Engineer: This site has a greasy patch of leucines and phenylalanines with acidic side chains around it. How does a binder cover the one while accommodating the other? The target is a peptide maturation system acyl carrier-related protein from Clostridium, or possibly one domain of it.

Target: MKDKKIIREKLLDILSNKYKRNIDKKENIWDLNLLGKAIRMEPSDLLCFFFDIEKQFNITISEEDIVKGKIKTVNTITEVIYKQCI

Starting 72-residue minibinder: MSRKERQAEFLKRIKGASPSRVFRALLLLLTYAKDPEFAKADREMLKIVAENLKKSKSKSKRAIGEFFLKKI

Structure prediction before any mutation:
Amino acid sequence: MKDKKIIREKLLDILSNKYKRNIDKKENIWDLNLLGKAIRMEPSDLLCFFFDIEKQFNITISEEDIVKGKIKTVNTITEVIYKQCI
Amino acid sequence: MSRKERQAEFLKRIKGASPSRVFRALLLLLTYAKDPEFAKADREMLKIVAENLKKSKSKSKRAIGEFFLKKI
Repeated sequence: MKDKKIIREKLLDILSNKYKRNIDKKENIWDLNLLGKAIRMEPSDLLCFFFDIEKQFNITISEEDIVKGKIKTVNTITEVIYKQCI
Repeated sequence: MSRKERQAEFLKRIKGASPSRVFRALLLLLTYAKDPEFAKADREMLKIVAENLKKSKSKSKRAIGEFFLKKI
């Protein structure tokens, strides 16, 4: 089954293993700003995560999606990935 | 991994990345620099990366560094 749930879970796995341990144990994380107070990724972590996403999903994240703020939460990133991985 | 170690890893990735990927990464950082909650940290990182790019052997990457330094 290919769906957004699988993408979200893969993103969470990357985050928990490399950037924010225990993020998979927090509630209501899907729509939280990754740089926000609840998650507190450093800017350099987000930038490395950006590169990891492009590598792991074999995609190119567009300038449009970036300036529209789509690289902010697990859910918005999932949408970006979903539209390119089909 | 420490903040300093992560910054070093990112700078290494920037060195090996295409100019297009570099531009998009800095554009991402710029969009977050406009958020008052995070502006100081994001501007500091943007400055570090852009100044590193000014030392690149790639003419395109040097131009990207200059461009983003003017946006700070």

Analyst: The binder lays helix 2 across the patch, with helices 1 and 3 alongside. Every structure and binding effect here is a prediction, not an experimental finding. Each round compares a binder mutation with the reference, the best design so far.

Engineer: What does F38Q do, in the loop after helix 2?

Analyst: It is predicted to be neutral. The phenylalanine rests against target L35 and G36. Glutamine gives up G36 but keeps L35 and hydrogen-bonds to its backbone, perhaps an even trade.

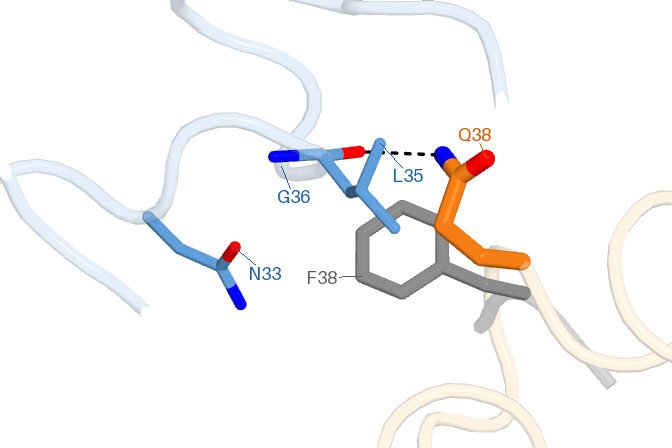
F38Q near target N33, L35 and G36, with the old side chain gray, the new one orange and target residues blue. Throughout, dashed lines are the polar contacts of just the one model drawn; the text goes by what most predictions agree on, which may be fewer bonds.

Engineer: And A25E, in helix 2?

Analyst: It comes out far behind in the prediction. Alanine nestles against target F50 and F51, whereas glutamate reaches only F50, and helix 1 loses packing on target S44 and C48. Pushing a larger, charged group against aromatic rings is probably costly.

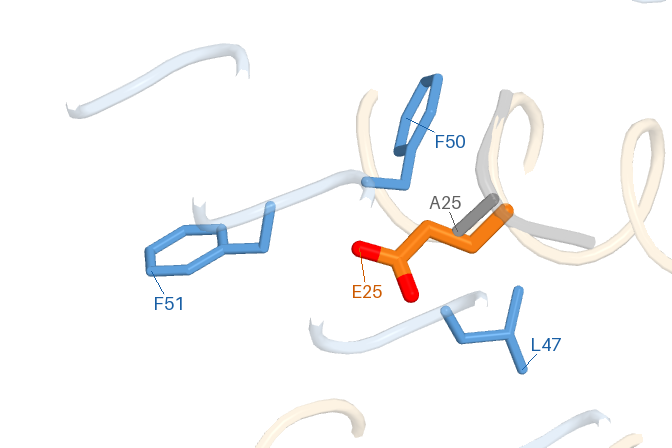
A25E beside target L47, F50 and F51.

Engineer: What about Y32F, further along that helix?

Analyst: Predicted binding hardly changes. Both rings lie against target L35 and L46. Removing the hydroxyl costs a hydrogen bond to the backbone of target I71, but new packing on target P43 may compensate.

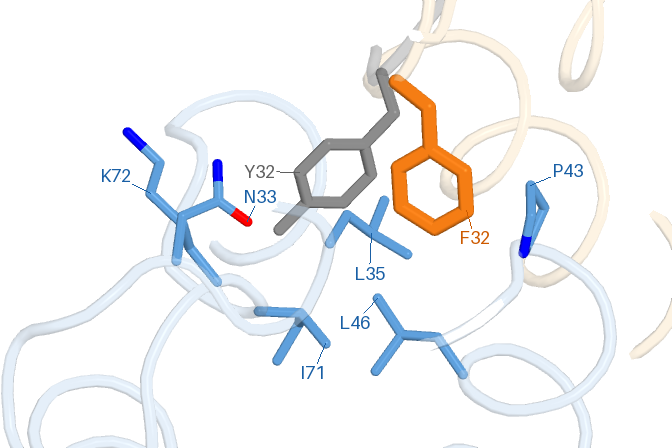
Y32F among target N33, L35, P43, L46, I71 and K72.

Engineer: How does L29P fare in the same helix?

Analyst: It is predicted to weaken binding. Proline still meets target L47, as leucine does, but binder L27 and T31 slip off target I66. Proline lacks a backbone amide hydrogen and may distort the helix.

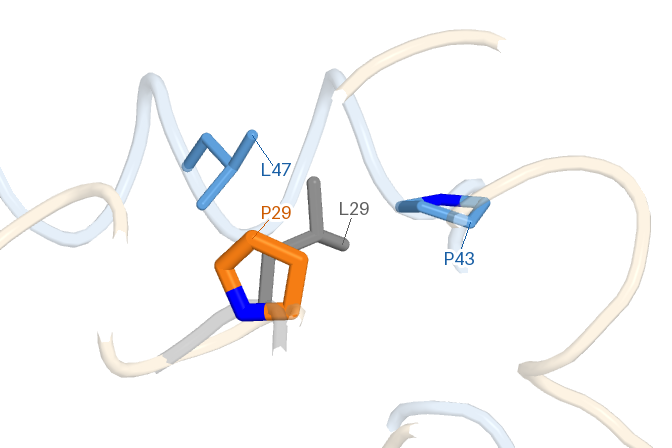
L29P with target P43 and L47.

Engineer: Over in helix 1, what happens with F10A?

Analyst: This is predicted to be beneficial, and it becomes the reference. The ring covers target L47, C48 and F51, while alanine touches just S44. However, binder I14 and A25 now reach target L47, and binder L29 reaches P43, although binder R6 loses some contacts. Removing bulk seems to let the neighbors settle onto the patch.

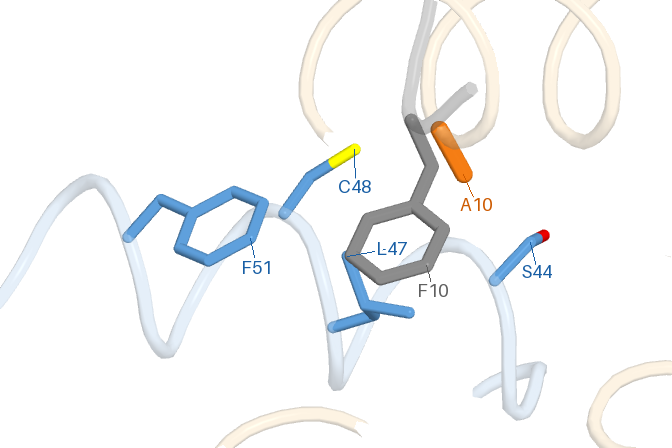
F10A facing target S44, L47, C48 and F51.

Engineer: With A10 in place, what about M45V in helix 3?

Analyst: The predicted effect is neutral. Methionine spans target P43 and S44, and the shorter valine keeps only P43. Binder R13 also loses its hydrogen bond to the backbone of target C48, but escapes the like charge of target K18. The reference keeps methionine.

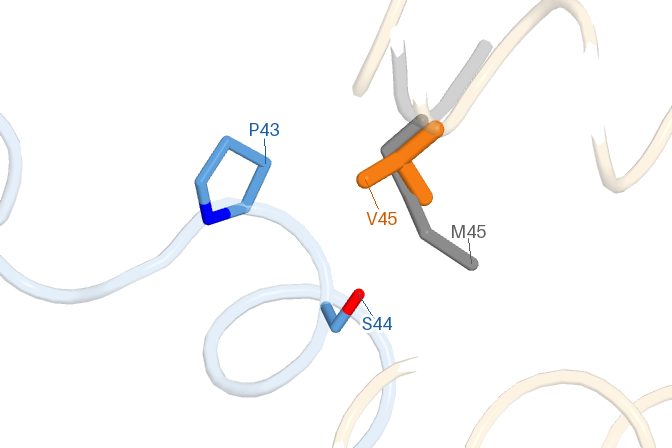
M45V next to target P43 and S44.

Engineer: And F38Q on this reference?

Analyst: Here it is predicted to be deleterious. Position 38 leaves target L35 and hydrogen-bonds to the backbone of target M41. Despite gains elsewhere, including a salt bridge from binder E37 to target R40, binder I14 and A25 lose target L47. The same mutation can evidently play out differently once another position has changed.

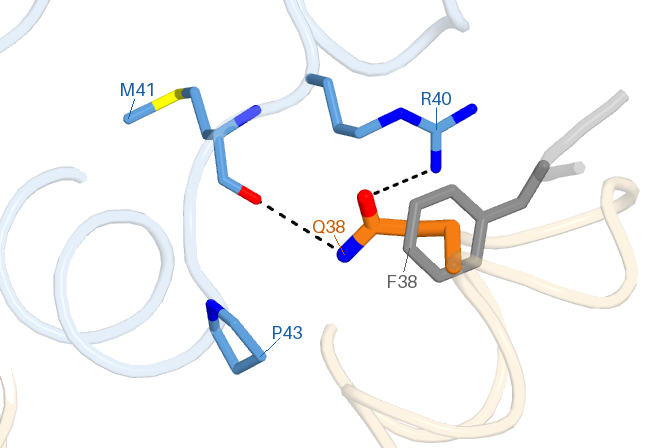
F38Q near target R40, M41 and P43, with the old binder superimposed on the new pose.

Engineer: What does R6G do in helix 1?

Analyst: It comes out level in the prediction. Arginine forms a salt bridge with target D45, while glycine only grazes the surface, and binder E9 picks up target C48. That salt bridge appears dispensable, perhaps because water competes for it, but R6 stays.

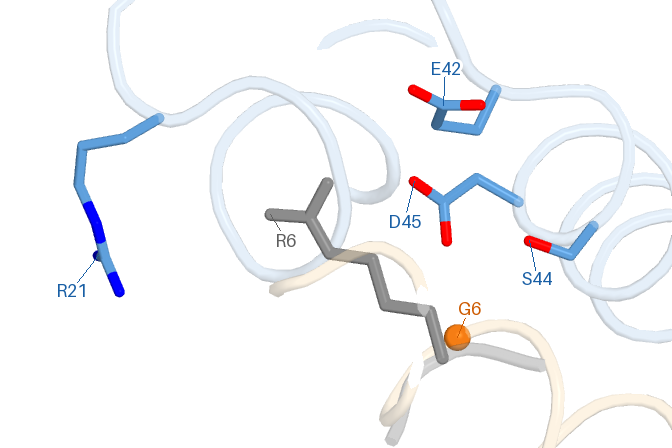
R6G with target R21, E42, S44 and D45.

Engineer: How about A10T?

Analyst: Threonine is predicted to weaken binding. Contact shifts from target S44 to L47, and salt bridges disappear between binder R3 and target E42, and binder D35 and target K72. Even a small branched side chain may nudge the binder out of position.

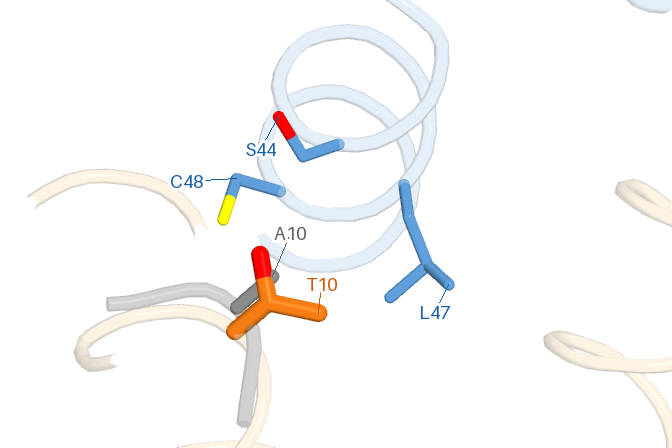
A10T beside target S44, L47 and C48.

Engineer: And F23Y, early in helix 2?

Analyst: The prediction shows no real difference. Either ring leans on target E63, and the added hydroxyl finds no new target partner.

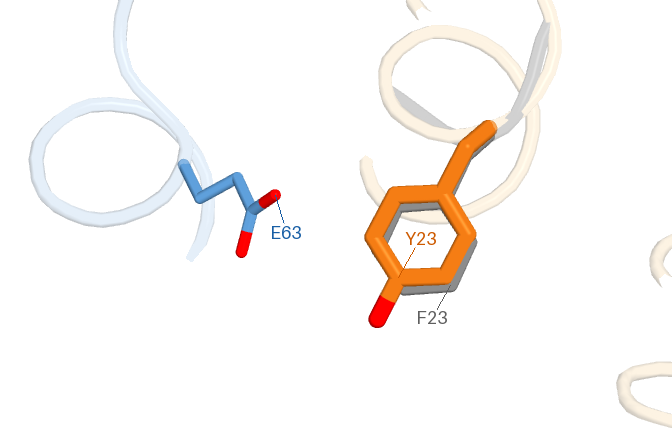
F23Y against target E63.

Engineer: What happens with A10E?

Analyst: It is predicted to be strongly deleterious. Glutamate moves from alanine's spot at target S44 onto L47, C48 and F51, while binder I14 and A25 lose L47 and binder R13 loses packing on C48. It likely restores the crowding of the original phenylalanine and adds the cost of burying a charge.

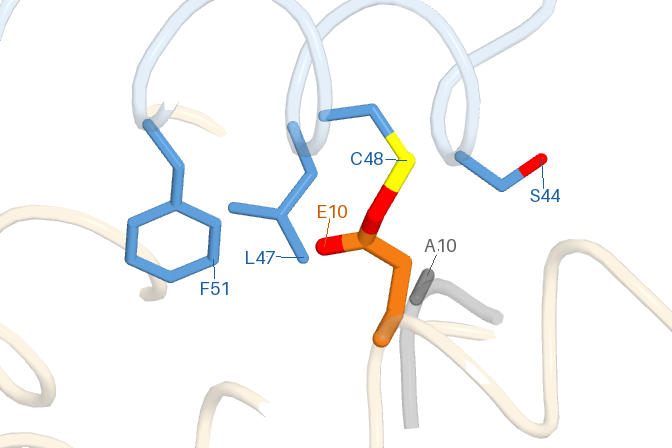
A10E facing target S44, L47, C48 and F51.

Engineer: Next door, what about E9F?

Analyst: That is predicted to be neutral. Glutamate only brushes target C48, and phenylalanine sits against it, but binder R13 loses its hold on the same residue. One contact seems simply to replace another.

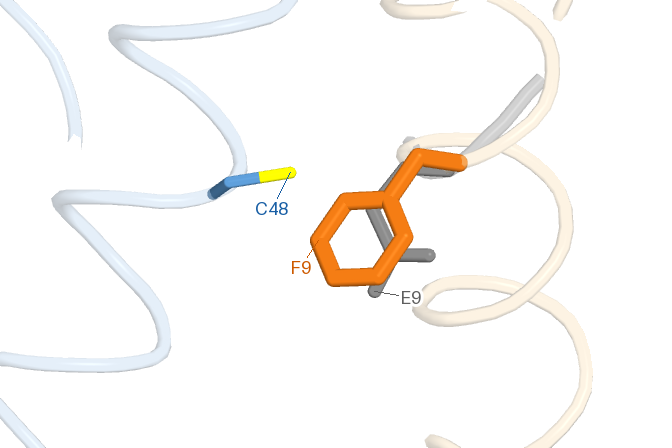
E9F near target C48.

Engineer: How does M45I compare?

Analyst: It ties with the reference in the prediction. Isoleucine keeps target S44 and drops P43, the reverse of valine. Neither of methionine's contacts looks essential alone.

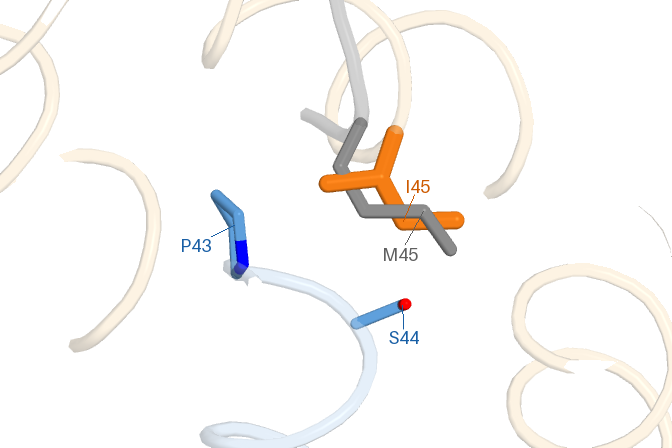
M45I next to target P43 and S44.

Engineer: And D35R, in the loop after helix 2?

Analyst: It comes out behind in the prediction. Aspartate pairs with target K72, whereas arginine merely skims target N33, and binder I14 and A25 lose target L47. Reversing the charge removes an attraction and may introduce repulsion from the lysine.

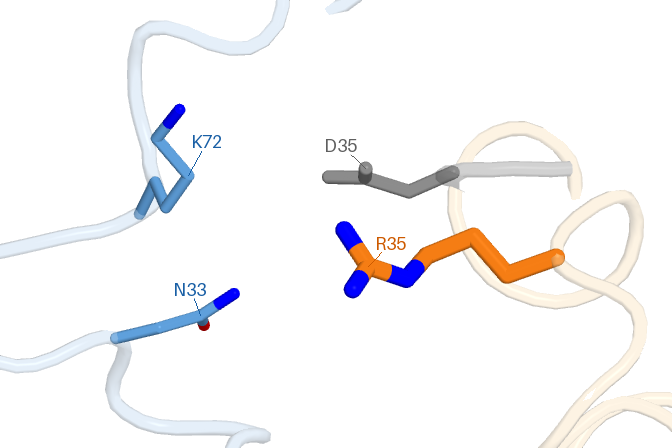
D35R with target N33 and K72.

Engineer: What does A10I do?

Analyst: The predicted effect is deleterious. Isoleucine keeps target S44 and adds L47 and C48, but binder I14 loses L47 and F51. Since phenylalanine, threonine and glutamate also trail alanine, size is the likely common problem.

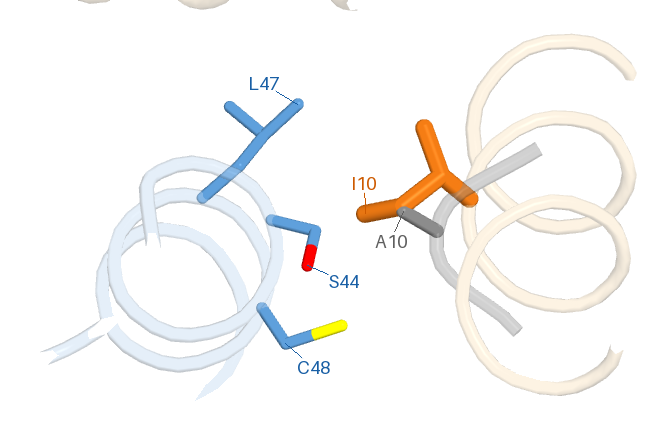
A10I beside target S44, L47 and C48.

Engineer: What about D42H, in helix 3?

Analyst: Histidine is predicted to strengthen binding and is carried forward. Aspartate now scarcely reaches target P43, whereas the ring packs against both P43 and L35. Binder A41 gains target P43, binder A17 gains F51, and binder R6 forms a salt bridge with target E42, though binder Y32 loosens its contact with target I71 and K72. A largely uncharged ring plausibly suits this nonpolar spot better than a carboxylate.

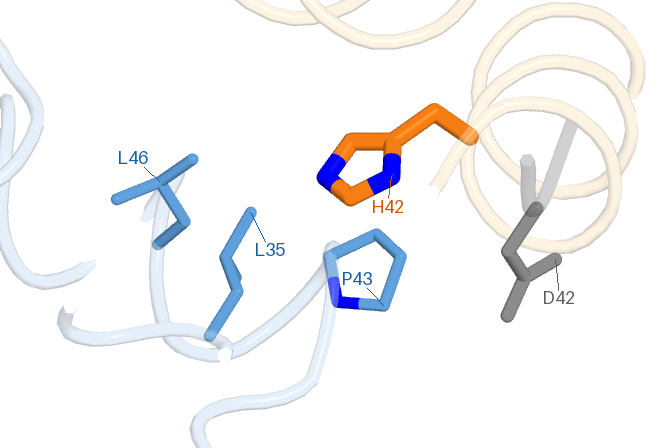
D42H among target L35, P43 and L46.

Engineer: Which design is best overall?

Analyst: F10A/D42H, which comes out far ahead of the start in the prediction, with a confidently modelled interface.

Final sequence: MSRKERQAEALKRIKGASPSRVFRALLLLLTYAKDPEFAKAHREMLKIVAENLKKSKSKSKRAIGEFFLKKI

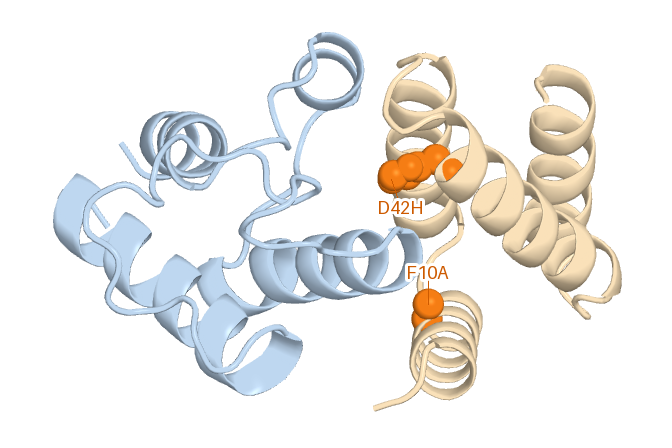
The final complex, with the target pale blue, the binder pale orange and the side chains of F10A/D42H as orange spheres.

Engineer: So what does this target want from a binder?

Analyst: The predictions favor an unbroken helix 2 with a nonpolar face. Binder A25, L27, L28 and L29 cover target L46, L47, F50, F51, I66 and V67, with an aromatic ring at binder position 32 against target L35 and L46. Around them, binder R13 pairs with target D52, and binder R21 and R24 with target E54, though those arginines and L27 and L28 are untested by mutation.

Among the binder residues tried, the predictions prefer alanine at 10 and 25, histidine at 42, aspartate at 35 and, alongside A10, phenylalanine at 38. Positions 6, 9, 23 and 45 tolerate the substitutions tried. What they disfavor is extra bulk at 10, proline at 29, a positive charge facing target K72 and, most of all, glutamate against the greasy patch.